The target is an NTP pyrophosphohydrolase MazG-like domain-containing protein from Gammaproteobacteria.

Target sequence: MSDKNIFDESMILQIQAKEVGLDWLEIKGIIDKLREETKEIEEAIKTDNHNLIKEELGDLLFTVICLARHLKIDPNAILLSANEKFKTRFQKVTSIMQERGKELVGPEEMEEIWQLAKKN

Starting minibinder: GLKAIRAEMKALLVEIRNAKDFEDAQAIQRRSAALFRRFIDVIAAQPPFETGGPEWDENSSTKSGIYNMYDDALTVHAVYRKKDEERKKALGQ

Predicted structure:
Amino acid sequence: MSDKNIFDESMILQIQAKEVGLDWLEIKGIIDKLREETKEIEEAIKTDNHNLIKEELGDLLFTVICLARHLKIDPNAILLSANEKFKTRFQKVTSIMQERGKELVGPEEMEEIWQLAKKN
Amino acid sequence: GLKAIRAEMKALLVEIRNAKDFEDAQAIQRRSAALFRRFIDVIAAQPPFETGGPEWDENSSTKSGIYNMYDDALTVHAVYRKKDEERKKALGQ
Repeated sequence: MSDKNIFDESMILQIQAKEVGLDWLEIKGIIDKLREETKEIEEAIKTDNHNLIKEELGDLLFTVICLARHLKIDPNAILLSANEKFKTRFQKVTSIMQERGKELVGPEEMEEIWQLAKKN
Repeated sequence: GLKAIRAEMKALLVEIRNAKDFEDAQAIQRRSAALFRRFIDVIAAQPPFETGGPEWDENSSTKSGIYNMYDDALTVHAVYRKKDEERKKALGQ
């Protein structure tokens, strides 16, 4: 199986694991796992443990895909939607910057502009 | 091809919703497993994942449908397997 889409690879692997009974019983368990993984990432960052950061981020991604599967949501589709949402807001940001005659702004002005773009 | 796979998927989705006993669940699981494997073979023979546009939307819907179908078939199978085990235990073997 030469599946170049790693989201699909994860979905297929999880479904195959379910064939032998390896799956979560309830969505709550998956949510609790996400909270646990987020805490582990935070601790890994505090200790500057680069290998553990990579591992925990991978686990988080895998668990998000698992949650999507249990909710019957296509993880490819929702990431595409998030990307389009960001693209639209980015276009609004650049429009506001152009109105202000600016090609670059500092972090505080960018936050103001971002909040304005978010309201539409 | 994908047209035949989609038609069989739709039929299996109805059967999954209407499963009545463990024999139904077993038959559904076997057919669903075969269709899932056949779908995986079809997508492995195609170009890499493509995003956006009408082809993306149609392929994504079929893919999501197949994943959800087999996931549900496995759930239904597990439910009826447990009920059948409990029935046999209550009857004393």

All structures and effects described here came from a computational model rather than from measurement.

The first trial combined S60E and Y67F and was predicted to be beneficial. The binder's Tyr67 had lain against target Asp8, Met11, Ile12 and Ile15, and Phe67 kept the three hydrophobic partners, which plausibly suit a ring without a hydroxyl. Ser60 had only grazed target Asp74, while Glu60 sat near the like charges of Asp8 and Asp74, hardly an obvious gain. This became the working design.

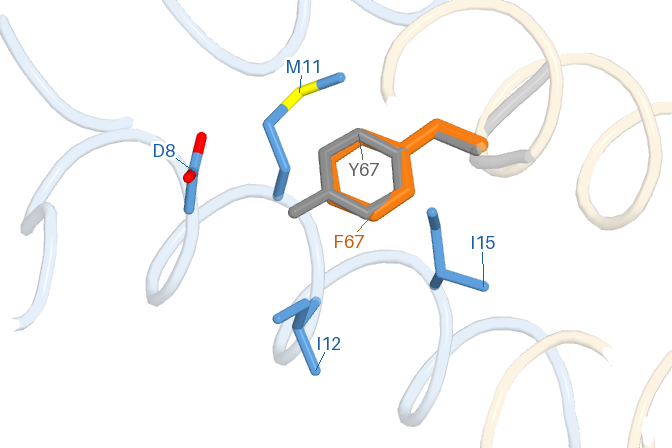
Y67F beside target Asp8, Met11, Ile12 and Ile15, with the old side chain gray, the new one orange and target residues blue. Here and below, any dashes link polar atoms that lie close in one sampled model; the text goes by what most predictions agree on, which may be fewer bonds.

Swapping in E60Y, F67H and Y70M gave a design far less likely to bind, by the model. No reliable complex emerged. The binder's Tyr70 had rested on target Ile15 and Glu19 and hydrogen-bonded to the latter, a bond methionine cannot replace, and histidine is a polar substitute for Phe67 on a hydrophobic patch.

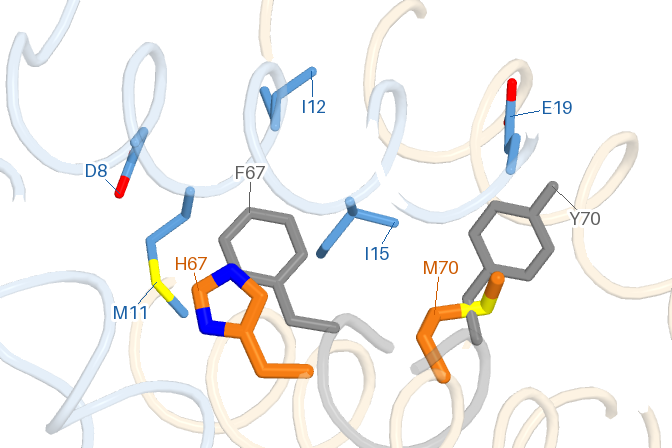
F67H and Y70M laid onto the earlier pose, with target Asp8, Met11, Ile12, Ile15 and Glu19.

N68D with D71W was predicted to be strongly deleterious, and the binder's placement became uncertain. Its Asp71 had formed salt bridges with target Lys18 and Arg69, plus a backbone hydrogen bond with Lys18. Tryptophan brings bulk and no charge to that basic site, although the change at Asn68, which had touched target Lys72, may also have mattered.

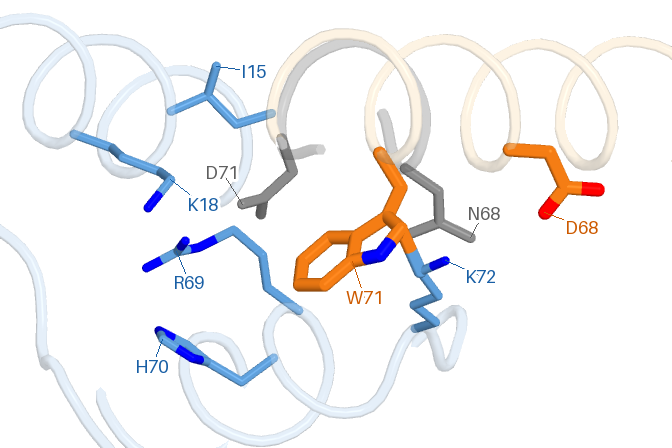
D71W and N68D with target Ile15, Lys18, Arg69, His70 and Lys72.

The next trial, N68Y with L74Y, was expected to yield a much weaker binder. Asn68 had leaned on target Lys72, and Leu74 on target Lys18 and Glu19. Two large rings may have crowded these spots, but the model offered no dependable pose to check.

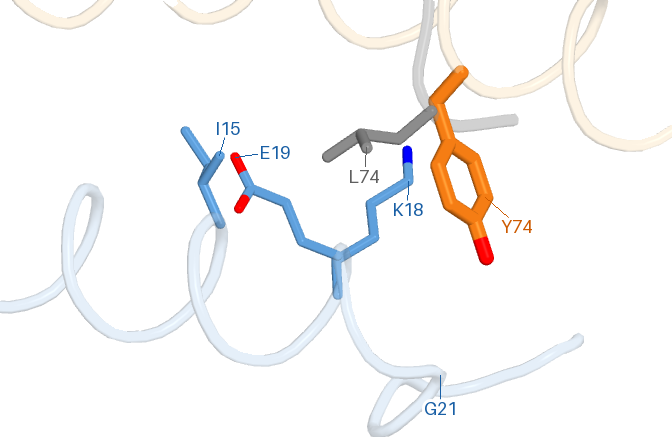
L74Y with target Ile15, Lys18, Glu19 and Gly21.

D71G and D72L together made binding far less likely, by the model, which could not settle on a complex. The binder lost the acids that had paired with target Lys18 and Arg69 (Asp71) and Lys72 (Asp72). Glycine may also have loosened the third helix, which carried most of the interface.

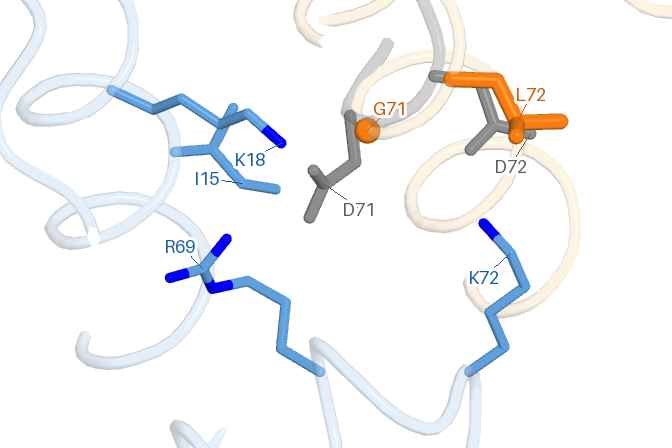
D71G and D72L laid onto the earlier pose, with target Ile15, Lys18, Arg69 and Lys72.

With K10E, S32A and T51I, the design was expected to be a much stronger binder. Positions 10 and 32, in the binder's first two helices, made no lasting target contact before or after. In a loop, Ile51 met target Leu80 as Thr51 had, but with a wholly nonpolar side chain better matched to leucine. Nearby, Glu60 now touched and hydrogen-bonded to target Asn76, and Ser64 settled against target Asp74, while Lys63 stopped packing on target Asp8 but kept their salt bridge. No swap could be credited alone, and all three entered the working design.

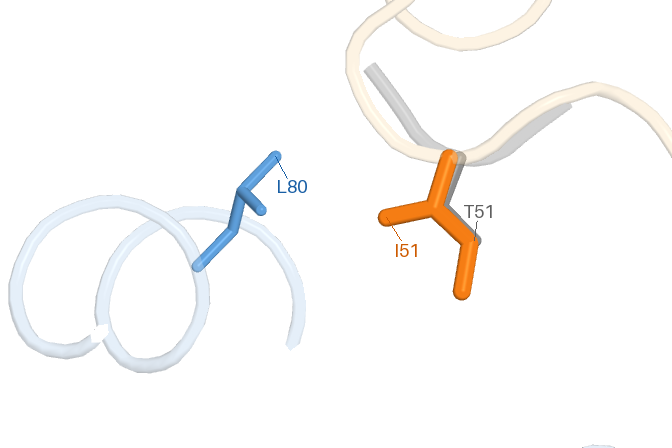
T51I beside target Leu80.

A trial of P48W, W56V and Y70D was predicted to be highly deleterious. It produced no trustworthy pose. The binder's Pro48 had no persistent contact to lose, but Trp56 had covered target Asn76 and Leu80, a span probably beyond valine. Aspartate at 70 would also face target Glu19 with a like charge instead of a hydrogen-bond donor.

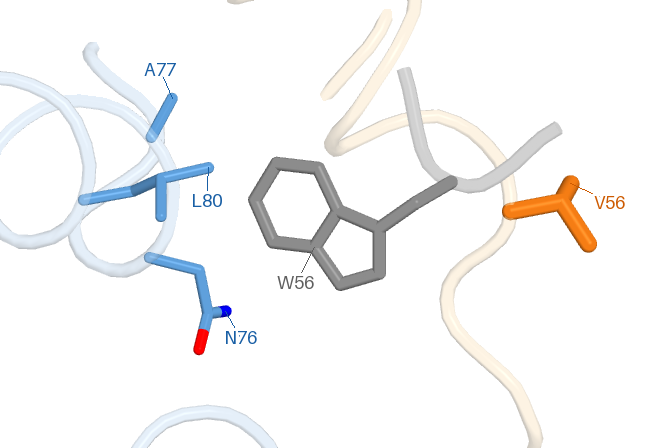
W56V with target Asn76, Ala77 and Leu80.

G52N and F67Y left the design much less likely to bind, by the model. Where the binder's Gly52 had brushed target Leu80, Asn52 hydrogen-bonded to target Glu84. Phe67 by now touched target Asp8 as well as Met11, Ile12 and Ile15, and Tyr67 turned that first contact into a hydrogen bond. Ser64 came off target Asp74. These contacts did not readily explain the drop, but added hydrogen bonds need not help, since polar groups must shed water to form them.

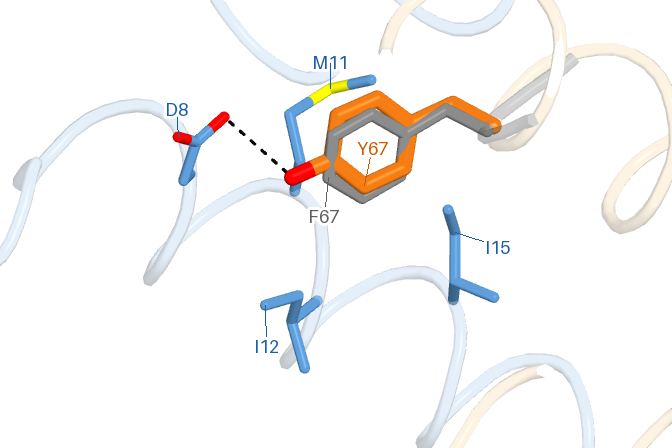
F67Y with target Asp8, Met11, Ile12 and Ile15.

A far weaker binder was expected from Q46K, G52H and E60S. Neither Lys46 nor His52 held a target contact, and Ser60 gave up the glutamate's hydrogen bond to target Asn76, merely skimming Asp74. The binder's Ile51 and Trp56 both left target Leu80, and Ser64 left Asp74. Although Lys63 regained its packing on target Asp8, this end of the interface appeared to have peeled away.

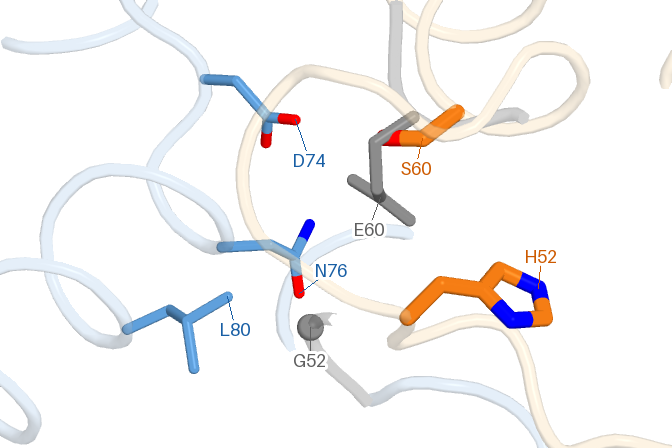
E60S and G52H with target Asp74, Asn76 and Leu80.

The pair I51T and F67M was predicted to be deleterious, though not drastically. Thr51 still reached target Leu80, offering less nonpolar surface than isoleucine. Met67 kept target Asp8, Met11 and Ile15 but lost Ile12, suggesting that a flexible chain covered the patch less fully than a ring.

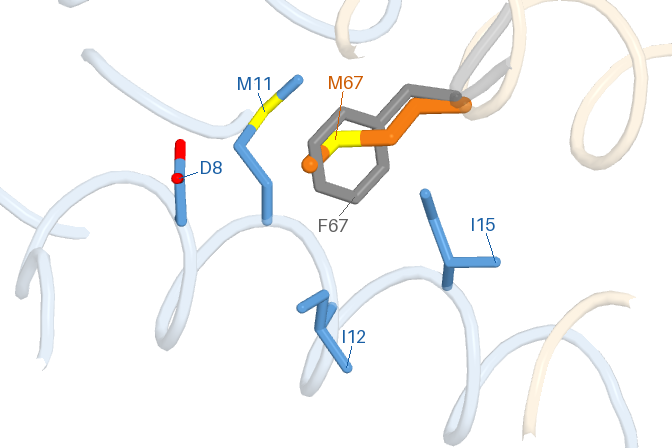
F67M with target Asp8, Met11, Ile12 and Ile15.

By the model, P48I, G52R and Y70K made the design far less likely to bind. No convincing complex remained. Lysine might in principle pair with target Glu19, but it lacks the flat face that Tyr70 had laid on target Ile15. The other swaps removed a proline and a glycine that hardly engaged the target but may have shaped the binder's loop.

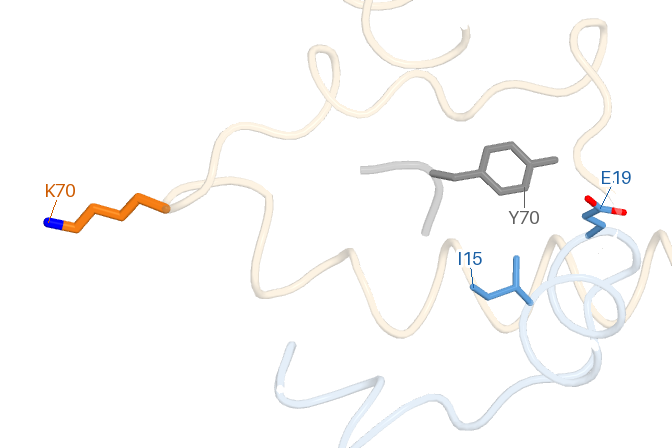
Y70K laid onto the earlier pose, with target Ile15 and Glu19.

Q46N, E60L and F67P were predicted to be severely deleterious as a set, leaving the pose unresolved. The binder's Gln46 had no stable contact, but leucine could not reproduce Glu60's hydrogen bond to target Asn76. Proline removed the ring from the hydrophobic patch and probably disrupted the third helix.

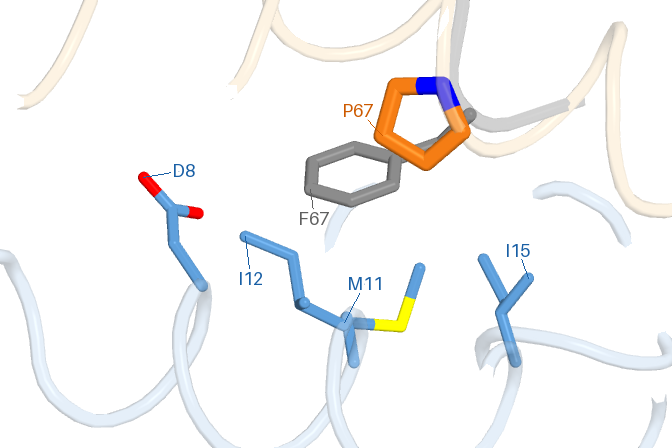
F67P with target Asp8, Met11, Ile12 and Ile15.

Combining N68R with L74A was expected to give a much weaker binder. The model could not place it reliably. Arginine would bring a positive charge to where Asn68 had met target Lys72, and alanine would remove most of the surface Leu74 had presented to target Lys18 and Glu19.

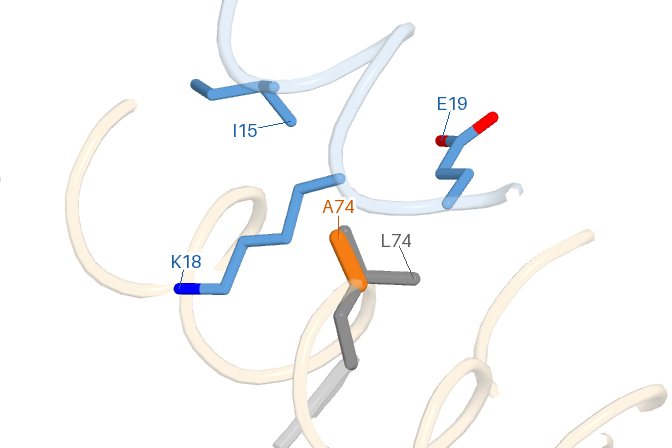
L74A with target Ile15, Lys18 and Glu19.

The trial of F67L, N68Q and L74D came out far less likely to bind, by the model, and lacked a credible pose. Leucine offered the target's hydrophobic patch less area than Phe67, and glutamine lengthened the side chain facing target Lys72. Aspartate at 74 may have been the harshest swap, replacing a nonpolar contact with an acid near target Glu19.

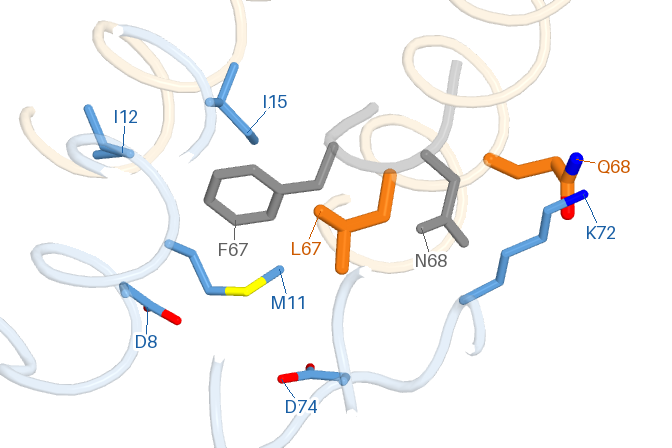
F67L and N68Q with target Asp8, Met11, Ile12, Ile15, Lys72 and Asp74.

For D71L with D72N, the predicted effect was strongly deleterious. The complex was again poorly defined. Both replacements resemble aspartate in shape, yet neither can form a salt bridge with target Lys18, Arg69 or Lys72. Together with the earlier swaps here, this suggested that the charge mattered.

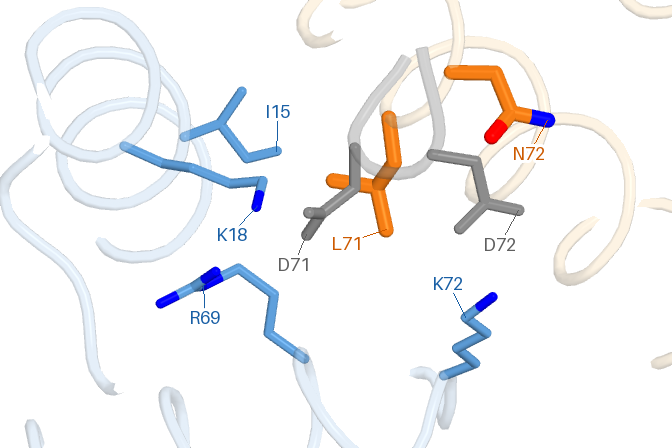
D71L and D72N with target Ile15, Lys18, Arg69 and Lys72.

Y70F and L74M were expected to make a far weaker binder. Met74 retained leucine's contacts with target Lys18 and Glu19, but Phe70 lost the hydrogen bond and packing with Glu19 and only grazed target Ile15. The binder's Asp71 also lost its backbone hydrogen bond with Lys18. The tyrosine hydroxyl may therefore have held this stretch in place, though it was never removed on its own.

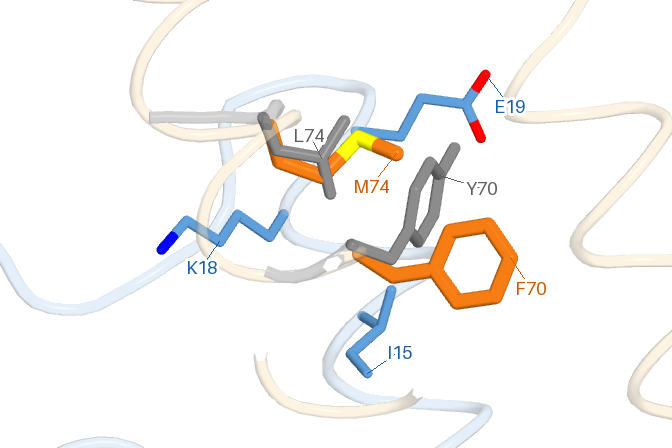
L74M and Y70F with target Ile15, Lys18 and Glu19.

Introducing I40V, P48G and I51M was predicted to be very deleterious. Val40, in the binder's second helix, still touched target Ile12, and Met51 still met target Leu80. Gly48 stayed clear of the target, like the proline, while Lys63 regained packing on target Asp8. The contacts left the decline unexplained, although a floppier loop or looser fit was possible.

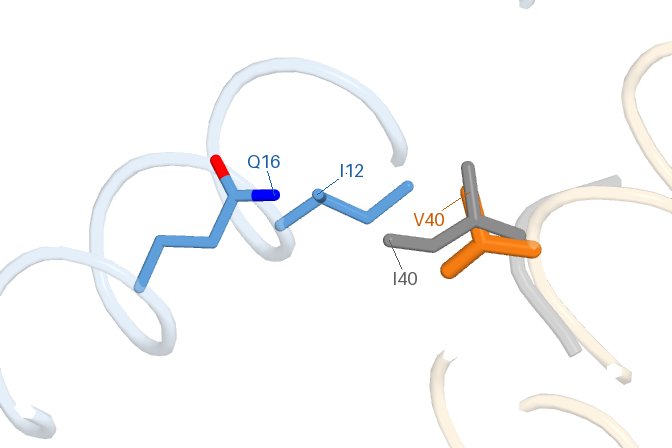
I40V with target Ile12 and Gln16.

After F36I and E60R, binding was much less likely, by the model. Arg60 replaced the like-charge pairing with target Asp74 by a salt bridge and touched Asn76 and Ala77, but dropped the hydrogen bond to Asn76. Ile36 lost the phenylalanine's contact with target Ile15. Although Lys63 again packed on target Asp8, Ile40 left target Ile12 and Ile51 left target Leu80, so the new charge pair apparently could not offset the lost hydrophobic contacts.

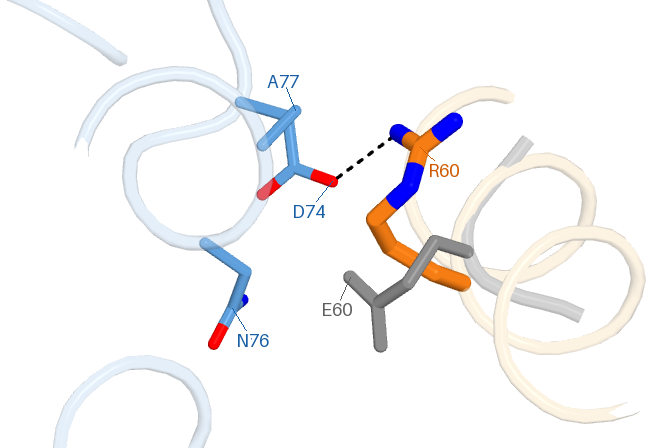
E60R with target Asp74, Asn76 and Ala77.

The best design overall was the working design from the sixth trial, carrying K10E, S32A, T51I, S60E and Y67F. It had a confidently modelled interface and was expected to be a much stronger binder than the start.

Final sequence: GLKAIRAEMEALLVEIRNAKDFEDAQAIQRRAAALFRRFIDVIAAQPPFEIGGPEWDENESTKSGIFNMYDDALTVHAVYRKKDEERKKALGQ

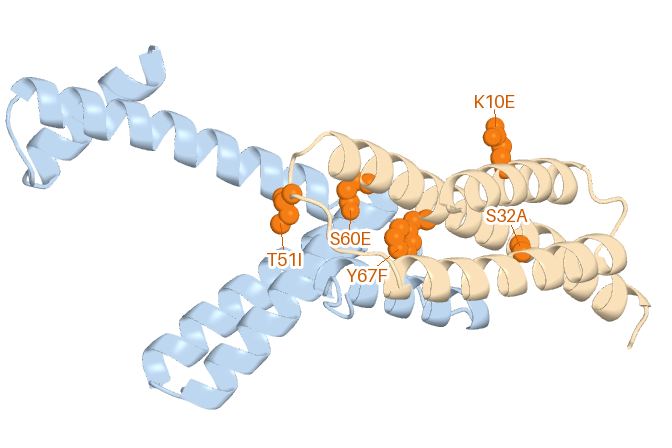
The final complex, target pale blue and binder pale orange, with side chains that differ from the start as orange spheres.

Because swaps always came in groups, preferences at single positions remained inferences. The predictions favored hydrophobic cover for two target patches: binder Phe67, Phe36 and Ile40 over Met11, Ile12 and Ile15, and binder Ile51 and Trp56 over Leu80. They favored acids at 71 and 72 facing target Lys18, Arg69 and Lys72, a tyrosine at 70 to pack on target Ile15 and hydrogen-bond to Glu19, and a glutamate at 60 reaching target Asn76. Binder Asn68 and Leu74 were best left alone, and Lys63 and Thr75 supplied polar links to target Asp8 and Lys18. The predictions argued against neutralizing the acidic pair, giving up the ring at 67 or the hydroxyl at 70, putting proline or glycine into the third helix, replacing loop residues Pro48 and Gly52, and trading hydrophobic packing for an extra polar contact.